# Reviewing a nanobody interface on a clostridial UPF0122 protein

An aspartate sits in a short loop between helices of UPF0122 protein SAMN04488698_101263, from Clostridia, placing a negative charge beside a stretch of aliphatic and aromatic side chains. This is the site addressed by the nanobody (VHH) reviewed here.

Target sequence: MICLLERAVRIGNLFAFYEELLTERQQEMIRLYFYHDLSLGEIADEYSISRQAVYDNLQRAEAALEDYEAKLGLVKKHKKNQVKVKKLANIVDKIANQIDDKEVKSLLEIVDDLGELSD

Starting nanobody: DVQLVESGGGLVQPGGSLRLSCAASGFTDGIFGMGWFRQAPGKEREFIGSIRILRGKIRYAVSEKGRFTISRDNSKNTLYLQMNSLRPEDTAVYYCAAVVQLPTGLLELYWGQGTLVTVSS

Predicted starting complex, target first:
Amino acid sequence: MICLLERAVRIGNLFAFYEELLTERQQEMIRLYFYHDLSLGEIADEYSISRQAVYDNLQRAEAALEDYEAKLGLVKKHKKNQVKVKKLANIVDKIANQIDDKEVKSLLEIVDDLGELSD
Amino acid sequence: DVQLVESGGGLVQPGGSLRLSCAASGFTDGIFGMGWFRQAPGKEREFIGSIRILRGKIRYAVSEKGRFTISRDNSKNTLYLQMNSLRPEDTAVYYCAAVVQLPTGLLELYWGQGTLVTVSS
Repeated sequence: MICLLERAVRIGNLFAFYEELLTERQQEMIRLYFYHDLSLGEIADEYSISRQAVYDNLQRAEAALEDYEAKLGLVKKHKKNQVKVKKLANIVDKIANQIDDKEVKSLLEIVDDLGELSD
Repeated sequence: DVQLVESGGGLVQPGGSLRLSCAASGFTDGIFGMGWFRQAPGKEREFIGSIRILRGKIRYAVSEKGRFTISRDNSKNTLYLQMNSLRPEDTAVYYCAAVVQLPTGLLELYWGQGTLVTVSS
């Protein structure tokens, strides 16, 4: 059983890559529930719908995000790249005393760039 | 970097009480939630309960029967686990976890190193 914390991490990361593929309503419900910490009841009141309808909307949005990842794999690819970026940073750290300080600075800037999410 | 430091573990008699603490440091303003887990020898890690930071919403695992209470000190970024009526089955390493939003926008789950609780029969 995946706990709420692990699920929030998973859904948040899928949302970071795929939010524009969801309907506007799905996007808002993900934001309200996972980011703004509103309850199903509070969201239901905001939209004047039942708690069950909010739950169903969230379940559909989450399923859509998982389906996009199953087909596109962007979160998985990003995580793999982060492992490589960390390994590269470690290598730069190990050889830093053997190369010019200007080159170390340049390499670390490139490593930092590679570690950022492309937006 | 976020660091989580658990404390308060130790040896306790059955029926006794123990209060665990988890201090978070290295934090920016991005902690979304924190929680307690445990792992007994030879078993998978088990969720105990969590708190969402923004509104303070607390949730417990269905298996918890009211013996454990989660609370937080808002001023100190410290999460607590009060454990009462302890049993030998509660013997485990207890872990604190936190969900943090990184500067990249992604969420990441951080773990403490754990604190051992032993309930001797």

All structures and outcomes come from computational prediction, and none has been confirmed by experiment. Numbering runs sequentially along each chain and follows no antibody convention.

The aspartate is target D37. In the starting design, the binder's CDR2 meets it along with target H36, L38 and E42. CDR3 lies across target L5, V9 and N13 and reaches F17 and H78, while CDR1 touches target Y35 and the framework covers target C3 and L5. Every change is made in the binder, and each mutant is built on and compared with the best design so far.

## 1. R55→Y, K57→N, V99→R

In CDR2, R55 forms a salt bridge with target E42 and K57 grazes target D37 and S39. In CDR3, V99 rests on target L5 and V9. Computed binding goes down sharply with the three changes. The model cannot place the mutant reliably, so no contacts show which change is responsible.

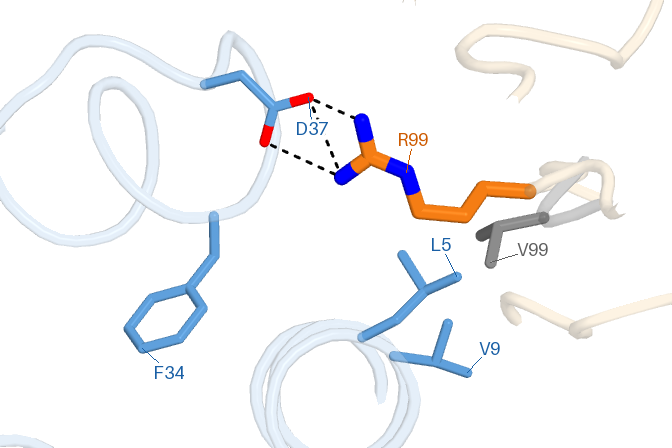
V99→R near target L5, V9, F34 and D37, with the old side chain gray, the new one orange and target residues blue. Here and below, any dashes link polar atoms that lie close in one sampled model; only those that persist from model to model count as bonds in the text.

## 2. G35→L, R52→W, V99→R

G35 in CDR1 only brushes target L5, which binder V99 also contacts. R52 in CDR2 pairs with target D37 and hydrogen-bonds to the target F34 backbone. This mutant is less likely to bind, by the model.

L35 meets target L5, and W52 and R99 bond to the backbones of target Y35 and F34 respectively. However, the binder shifts and loses its salt bridges to D37 and E42, which may outweigh those gains.

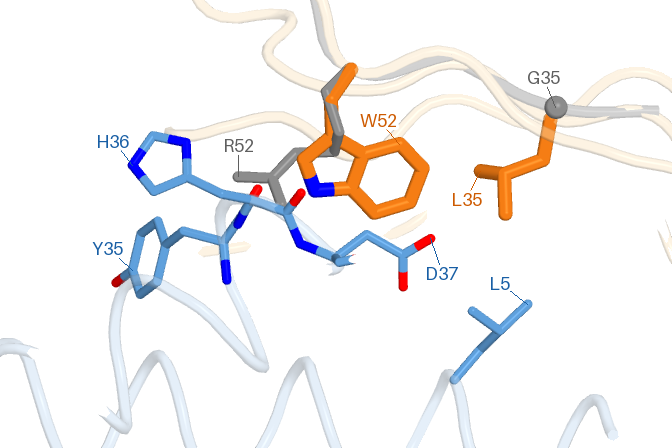
R52→W and G35→L near target L5, Y35, H36 and D37, with the old binder laid onto the new pose.

## 3. S50→T, L109→V

S50 in CDR2 touches target L5, and L109 in CDR3 covers target L5 and E6. Predicted affinity decreases. T50 makes no lasting contact, while V109 trades target E6 for V9. Both new side chains branch close to the backbone and may fit this surface less well, though their effects are not separated.

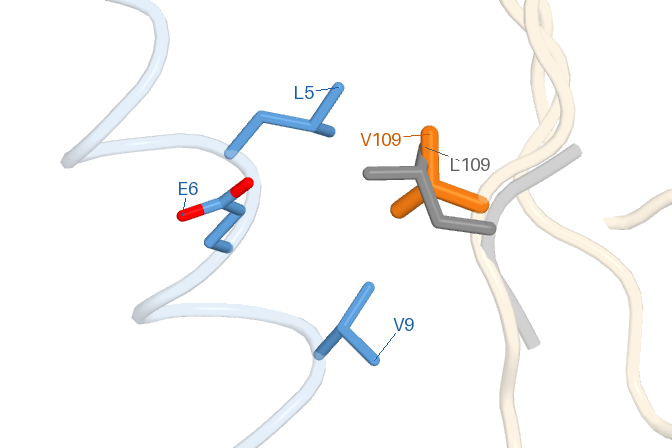
L109→V beside target L5, E6 and V9.

## 4. G35→Y, L107→F

Binder G35 scarcely reaches target L5. L107 in CDR3 lies against target V9 and hydrogen-bonds through its backbone to target N13. The pair is predicted to be helpful, and both changes are carried forward.

The new tyrosine rests on target L5. F107 keeps the backbone bond and spreads over target G12, N13 and Y35. A glycine leaves a hollow on a helix surface, so a ring plausibly suits G12, but either change could supply the gain.

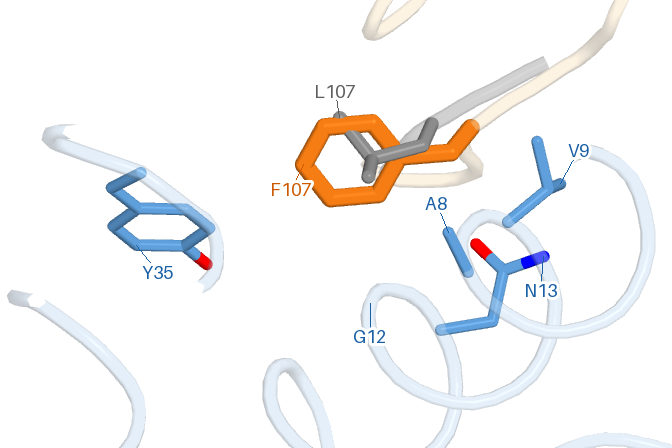
L107→F among target A8, V9, G12, N13 and Y35.

## 5. K57→T, G105→Q, F107→D

Binder K57 now forms a salt bridge with target E42, G105 in CDR3 skims target N13, A16 and L117, and F107 covers the patch around target G12. The model finds this mutant far less likely to bind.

D107 retains only the backbone bond, T57 loses the salt bridge, and Q105 hardly meets the target. Putting a carboxylate in place of a well-packed ring is a likely cost, as is the lost charge pair.

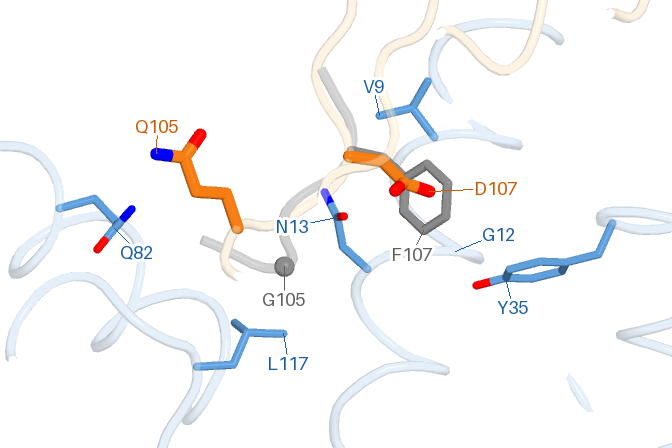
F107→D and G105→Q with target V9, G12, N13, Y35, Q82 and L117.

## 6. R52→F

Binder R52 pairs with target D37 and bonds to the backbones of target F34 and Y35. Computed binding stays about level, and arginine is retained. F52 lies against target Y35 and D37 without those polar bonds, so ring packing may compensate for them.

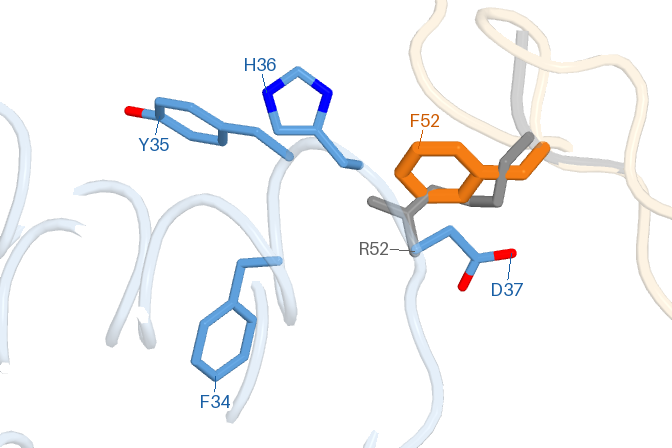
R52→F beside target F34, Y35, H36 and D37.

## 7. K57→R

Binder K57 leans on target D37 and pairs with target E42. The change is predicted to be harmless but brings no gain, so lysine stays. R57 makes the same contacts, suggesting that either long, positive side chain serves here.

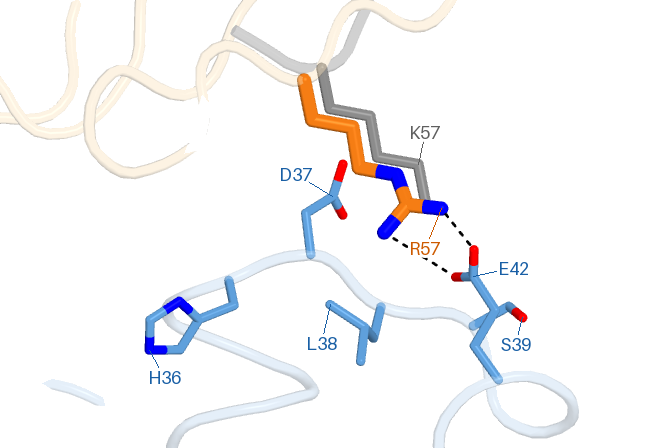
K57→R near target D37, L38, S39 and E42.

## 8. R55→N

In the best design so far, binder R55 only grazes target H36. Predicted affinity is essentially unchanged, and the change is not kept. N55 hydrogen-bonds to the target H36 backbone. With binder K57 attending to target E42, the arginine probably has little to lose.

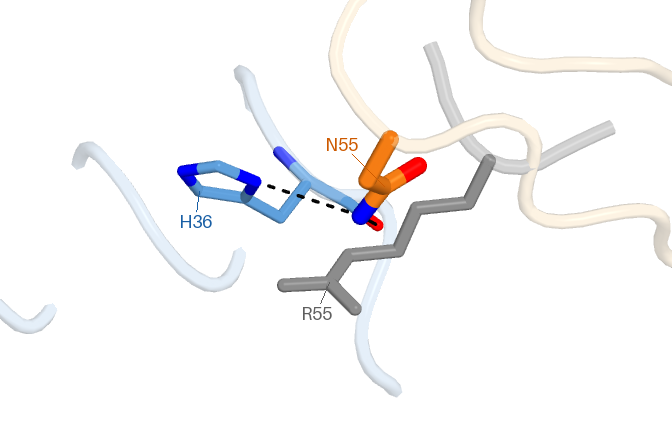
R55→N next to target H36.

## 9. L106→F, F107→P, L109→I

Along CDR3, L106 contacts target H78 and K79, F107 covers target G12, N13 and Y35, and L109 touches target L5. Together the changes are predicted to be very harmful, and no dependable bound arrangement emerges. Proline removes the aromatic ring and the backbone NH and restricts the loop's shape, making it a reasonable but unproven suspect.

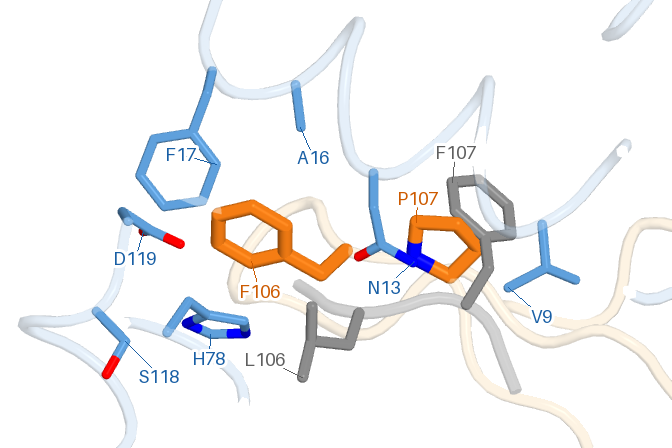
L106→F and F107→P with target V9, N13, A16, F17 and H78.

## 10. V99→R

Binder V99 makes nonpolar contact with target L5 and V9. With arginine there, computed binding goes up, and this becomes the best design so far.

R99 runs along target A8 and V9, bonds to the target F34 and Y35 backbones, and takes over the D37 salt bridge from binder R52 and R59. Binder Y35 also gains a hydrogen bond to D37. Arginine's hydrocarbon stem and charged tip seem to match a nonpolar surface ending in an acid. Mutants 1 and 2 carry the same change with different partners and without binder Y35, so its value probably depends on its neighbours.

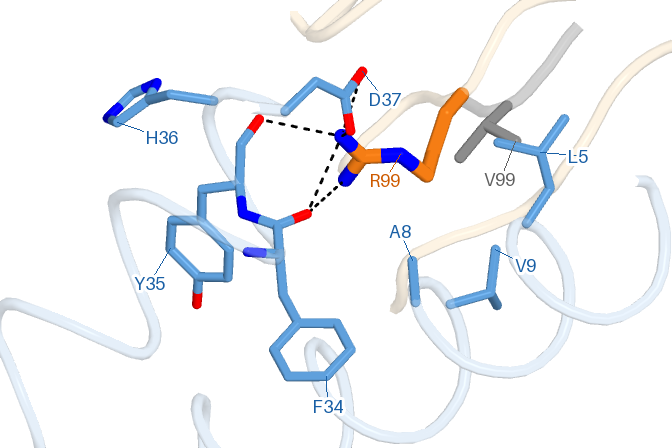
V99→R among target L5, A8, V9, F34, Y35 and D37.

## 11. R55→L, Q101→D

Both binder residues are peripheral here: R55 brushes target L32 and L38, and Q101 in CDR3 brushes target A16 and Y35. Predicted affinity decreases steeply.

Neither replacement holds a contact. The binder moves, and its Y35 loses the bond to target D37. Removing a positive charge and adding a negative one may be unfavorable against this acidic site.

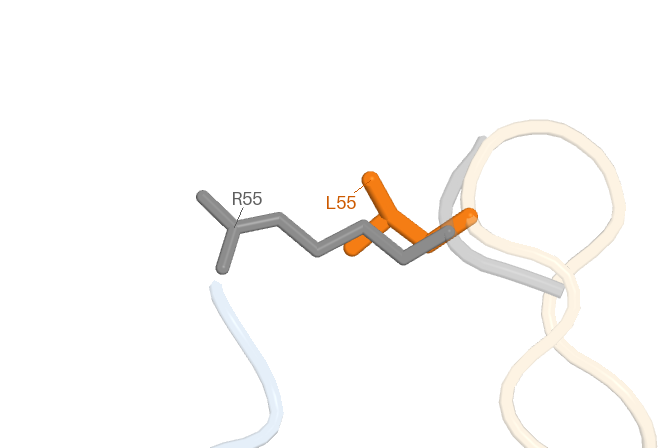
R55→L with the old binder laid onto the new pose and no target residue close enough to draw.

## 12. G105→S, L106→T

Binder G105 passes lightly over target N13, A16 and L117, while L106 sits against target N13, H78 and K79. This mutant is much less likely to bind, by the model.

T106 touches target F17 and H78, S105 makes only glancing contacts, and neighbouring binder T104 lets go of target H78 and Q82. The loop may need glycine's flexibility, leucine's nonpolar reach, or both.

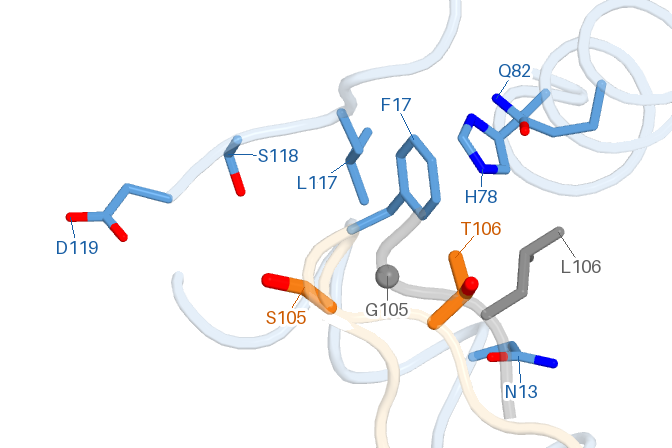
L106→T and G105→S near target N13, F17, H78, Q82 and L117.

## 13. Q101→E

Binder Q101 lies just within reach of target A16 and Y35. Glutamate is predicted to be harmful. E101 has no stable contact, and binder L106 loses target N13. Since the two side chains are nearly the same size, the added negative charge is the likely cause, consistent with mutant 11.

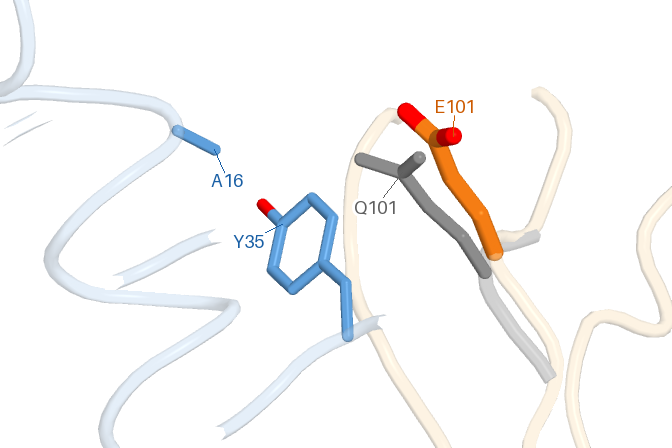
Q101→E near target A16 and Y35.

## 14. G33→A, R99→V, Q101→E

G33 in CDR1 has no consistent target contact, R99 bonds to target F34, Y35 and D37, and Q101 skims target A16 and Y35. Computed binding goes down.

Of the new residues, only V99 holds a contact, with target V9. Binder R52 recovers the D37 salt bridge, but binder Y35 loses its bond there. The glutamate and the loss of arginine's bonds could both contribute.

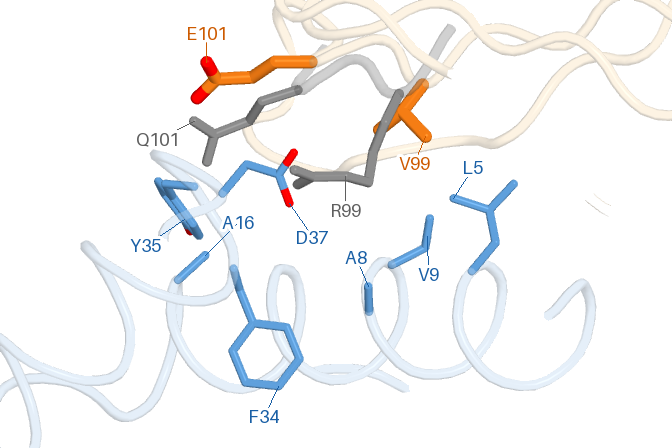
R99→V and Q101→E with target A8, V9, A16, F34, Y35 and D37.

## 15. F32→I

F32 in CDR1 rests against target Y35 and H36. With isoleucine, predicted affinity decreases. I32 only grazes target F34 and Y35, and binder Y35 and R99 each lose a hydrogen bond. The flat ring seems to provide reach that also steadies the polar contacts nearby.

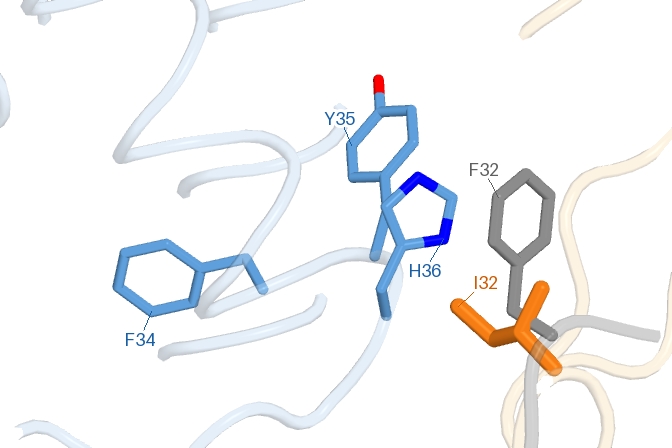
F32→I beside target F34, Y35 and H36.

## 16. G33→A, Q101→E

Binder G33 holds no target contact, and Q101 has only slight ones with target A16 and Y35. The model makes this mutant far less likely to bind.

Neither new residue engages the target, yet binder F32 loses target Y35 and binder Y35 loses its bond to D37. The drop exceeds that for Q101→E alone, suggesting that the added methyl is unwelcome here, perhaps because binder Y35 and R99 leave little room.

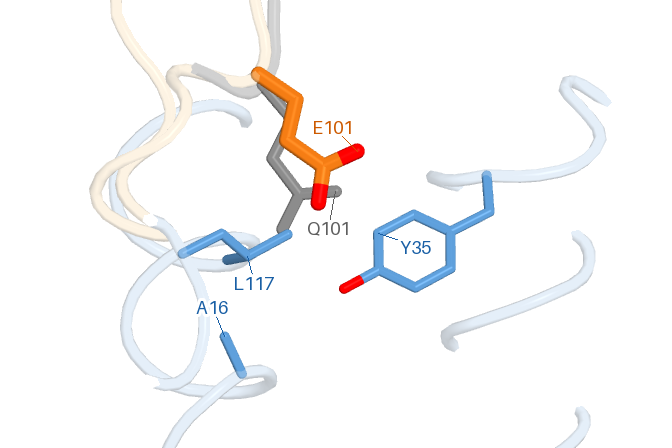
Q101→E with target A16, Y35 and L117.

## 17. G33→A, Y35→G, R99→V

Binder G33 has no regular partner, binder Y35 contacts target L5 and D37, and R99 spans target A8, V9, F34, Y35 and D37. Predicted affinity increases, and all three changes are carried forward.

The binder settles differently. A33 and G35 brush target L5, V99 covers target L5 and V9, and binder F32, F37 and F47 gain target F34, C3 and L4 respectively. Alanine may fit once both bulky residues are gone. The gain belongs to the combination, and the contacts only partly explain it.

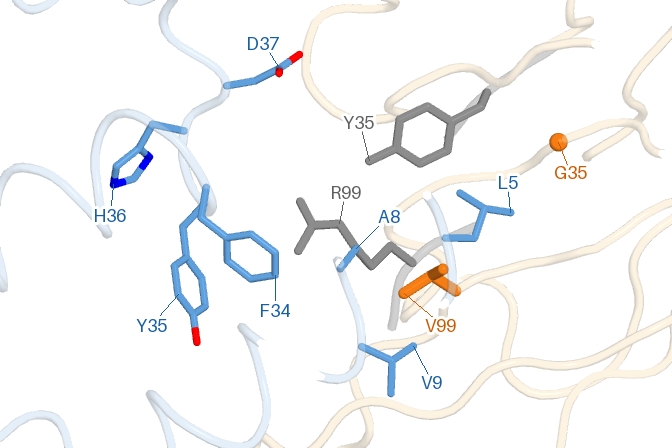
Binder R99→V and Y35→G among target L5, A8, V9, F34, Y35 and D37.

## 18. M34→V, L54→F, L106→H

M34 in CDR1 scarcely meets target L5, L54 in CDR2 rests on target H36, and L106 contacts target N13, F17 and H78. The set is predicted to be harmful.

V34 holds no contact, F54 keeps target H36, and H106 loses target N13. A new salt bridge from binder E108 to target K86 does not rescue the mutant. A more polar residue at 106 may be the cost, as in mutant 12, though neither case isolates it.

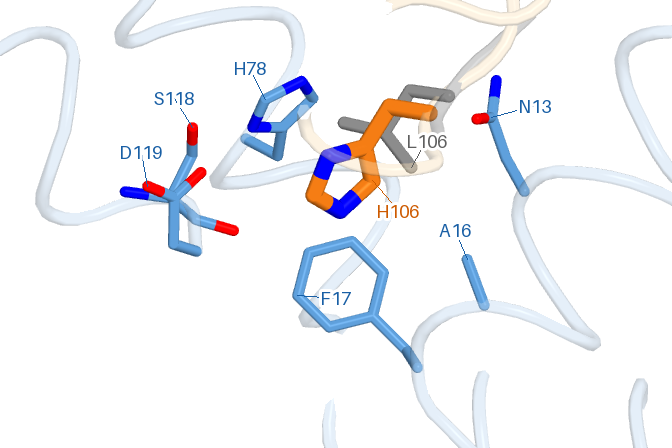
L106→H near target N13, A16, F17 and H78.

## 19. R55→N

Binder R55 now bonds to the target D37 backbone and pairs with target E42. Computed binding goes down markedly. N55 bonds to the target H36 backbone, just as in mutant 8, but here it replaces an engaged arginine. The short, neutral amide cannot supply the salt bridge, which probably explains the different outcome.

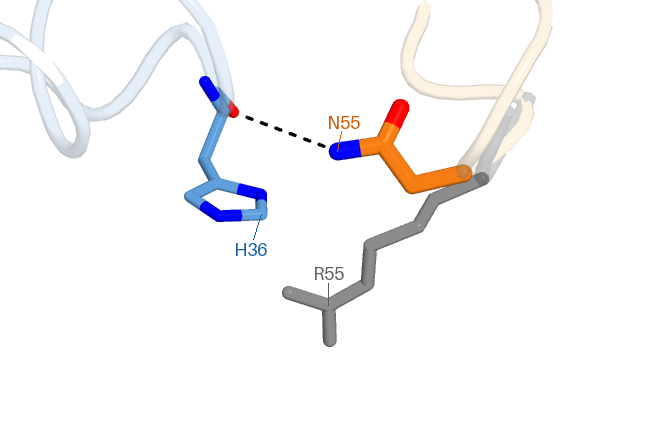
R55→N beside target H36, with the old binder laid onto the new pose.

## The best design and what the target wants

Mutant 17 is the best design overall, with computed binding far above that of the start. Its net changes are G33→A and L107→F, neither of which is tested alone.

Final nanobody: DVQLVESGGGLVQPGGSLRLSCAASGFTDGIFAMGWFRQAPGKEREFIGSIRILRGKIRYAVSEKGRFTISRDNSKNTLYLQMNSLRPEDTAVYYCAAVVQLPTGLFELYWGQGTLVTVSS

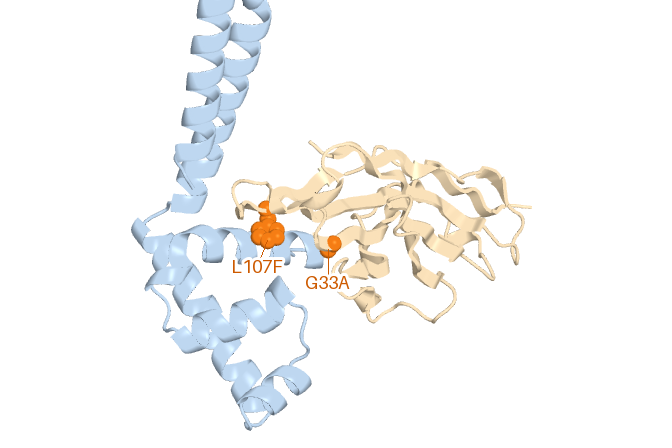
The whole final complex, with the target pale blue, the binder pale orange and the side chains that differ from the start as orange spheres.

The predictions favor nonpolar cover for the target helix running from L4 to F17. Binder F107 lies over target V9, G12, F34 and Y35 while its backbone bonds to N13, and leucine at 106 links target N13, F17 and H78. Binder V99, L109 and F37 surround target L5, with binder F47 on L4. Across the site, an aromatic ring at binder 32 meets target F34, and binder L54 meets H36.

Around target D37 and E42, the model prefers long, positive hydrogen-bond donors. In the final design, R55 reaches E42 and R52 bonds to the target F34 and Y35 backbones, although phenylalanine is tolerated at 52 in an earlier setting. Binder positions 33, 35 and 99 are best chosen together: glycine, tyrosine and arginine make one favorable set, and alanine, glycine and valine a better one.

The predictions argue against an acid at binder 101, isoleucine at 32, and shortening R55 when it holds the salt bridge. Less directly, from combined changes, they disfavor polar residues at 106 and aspartate or proline at 107. A change predicted to be harmless in one pose needs checking again when the binder shifts.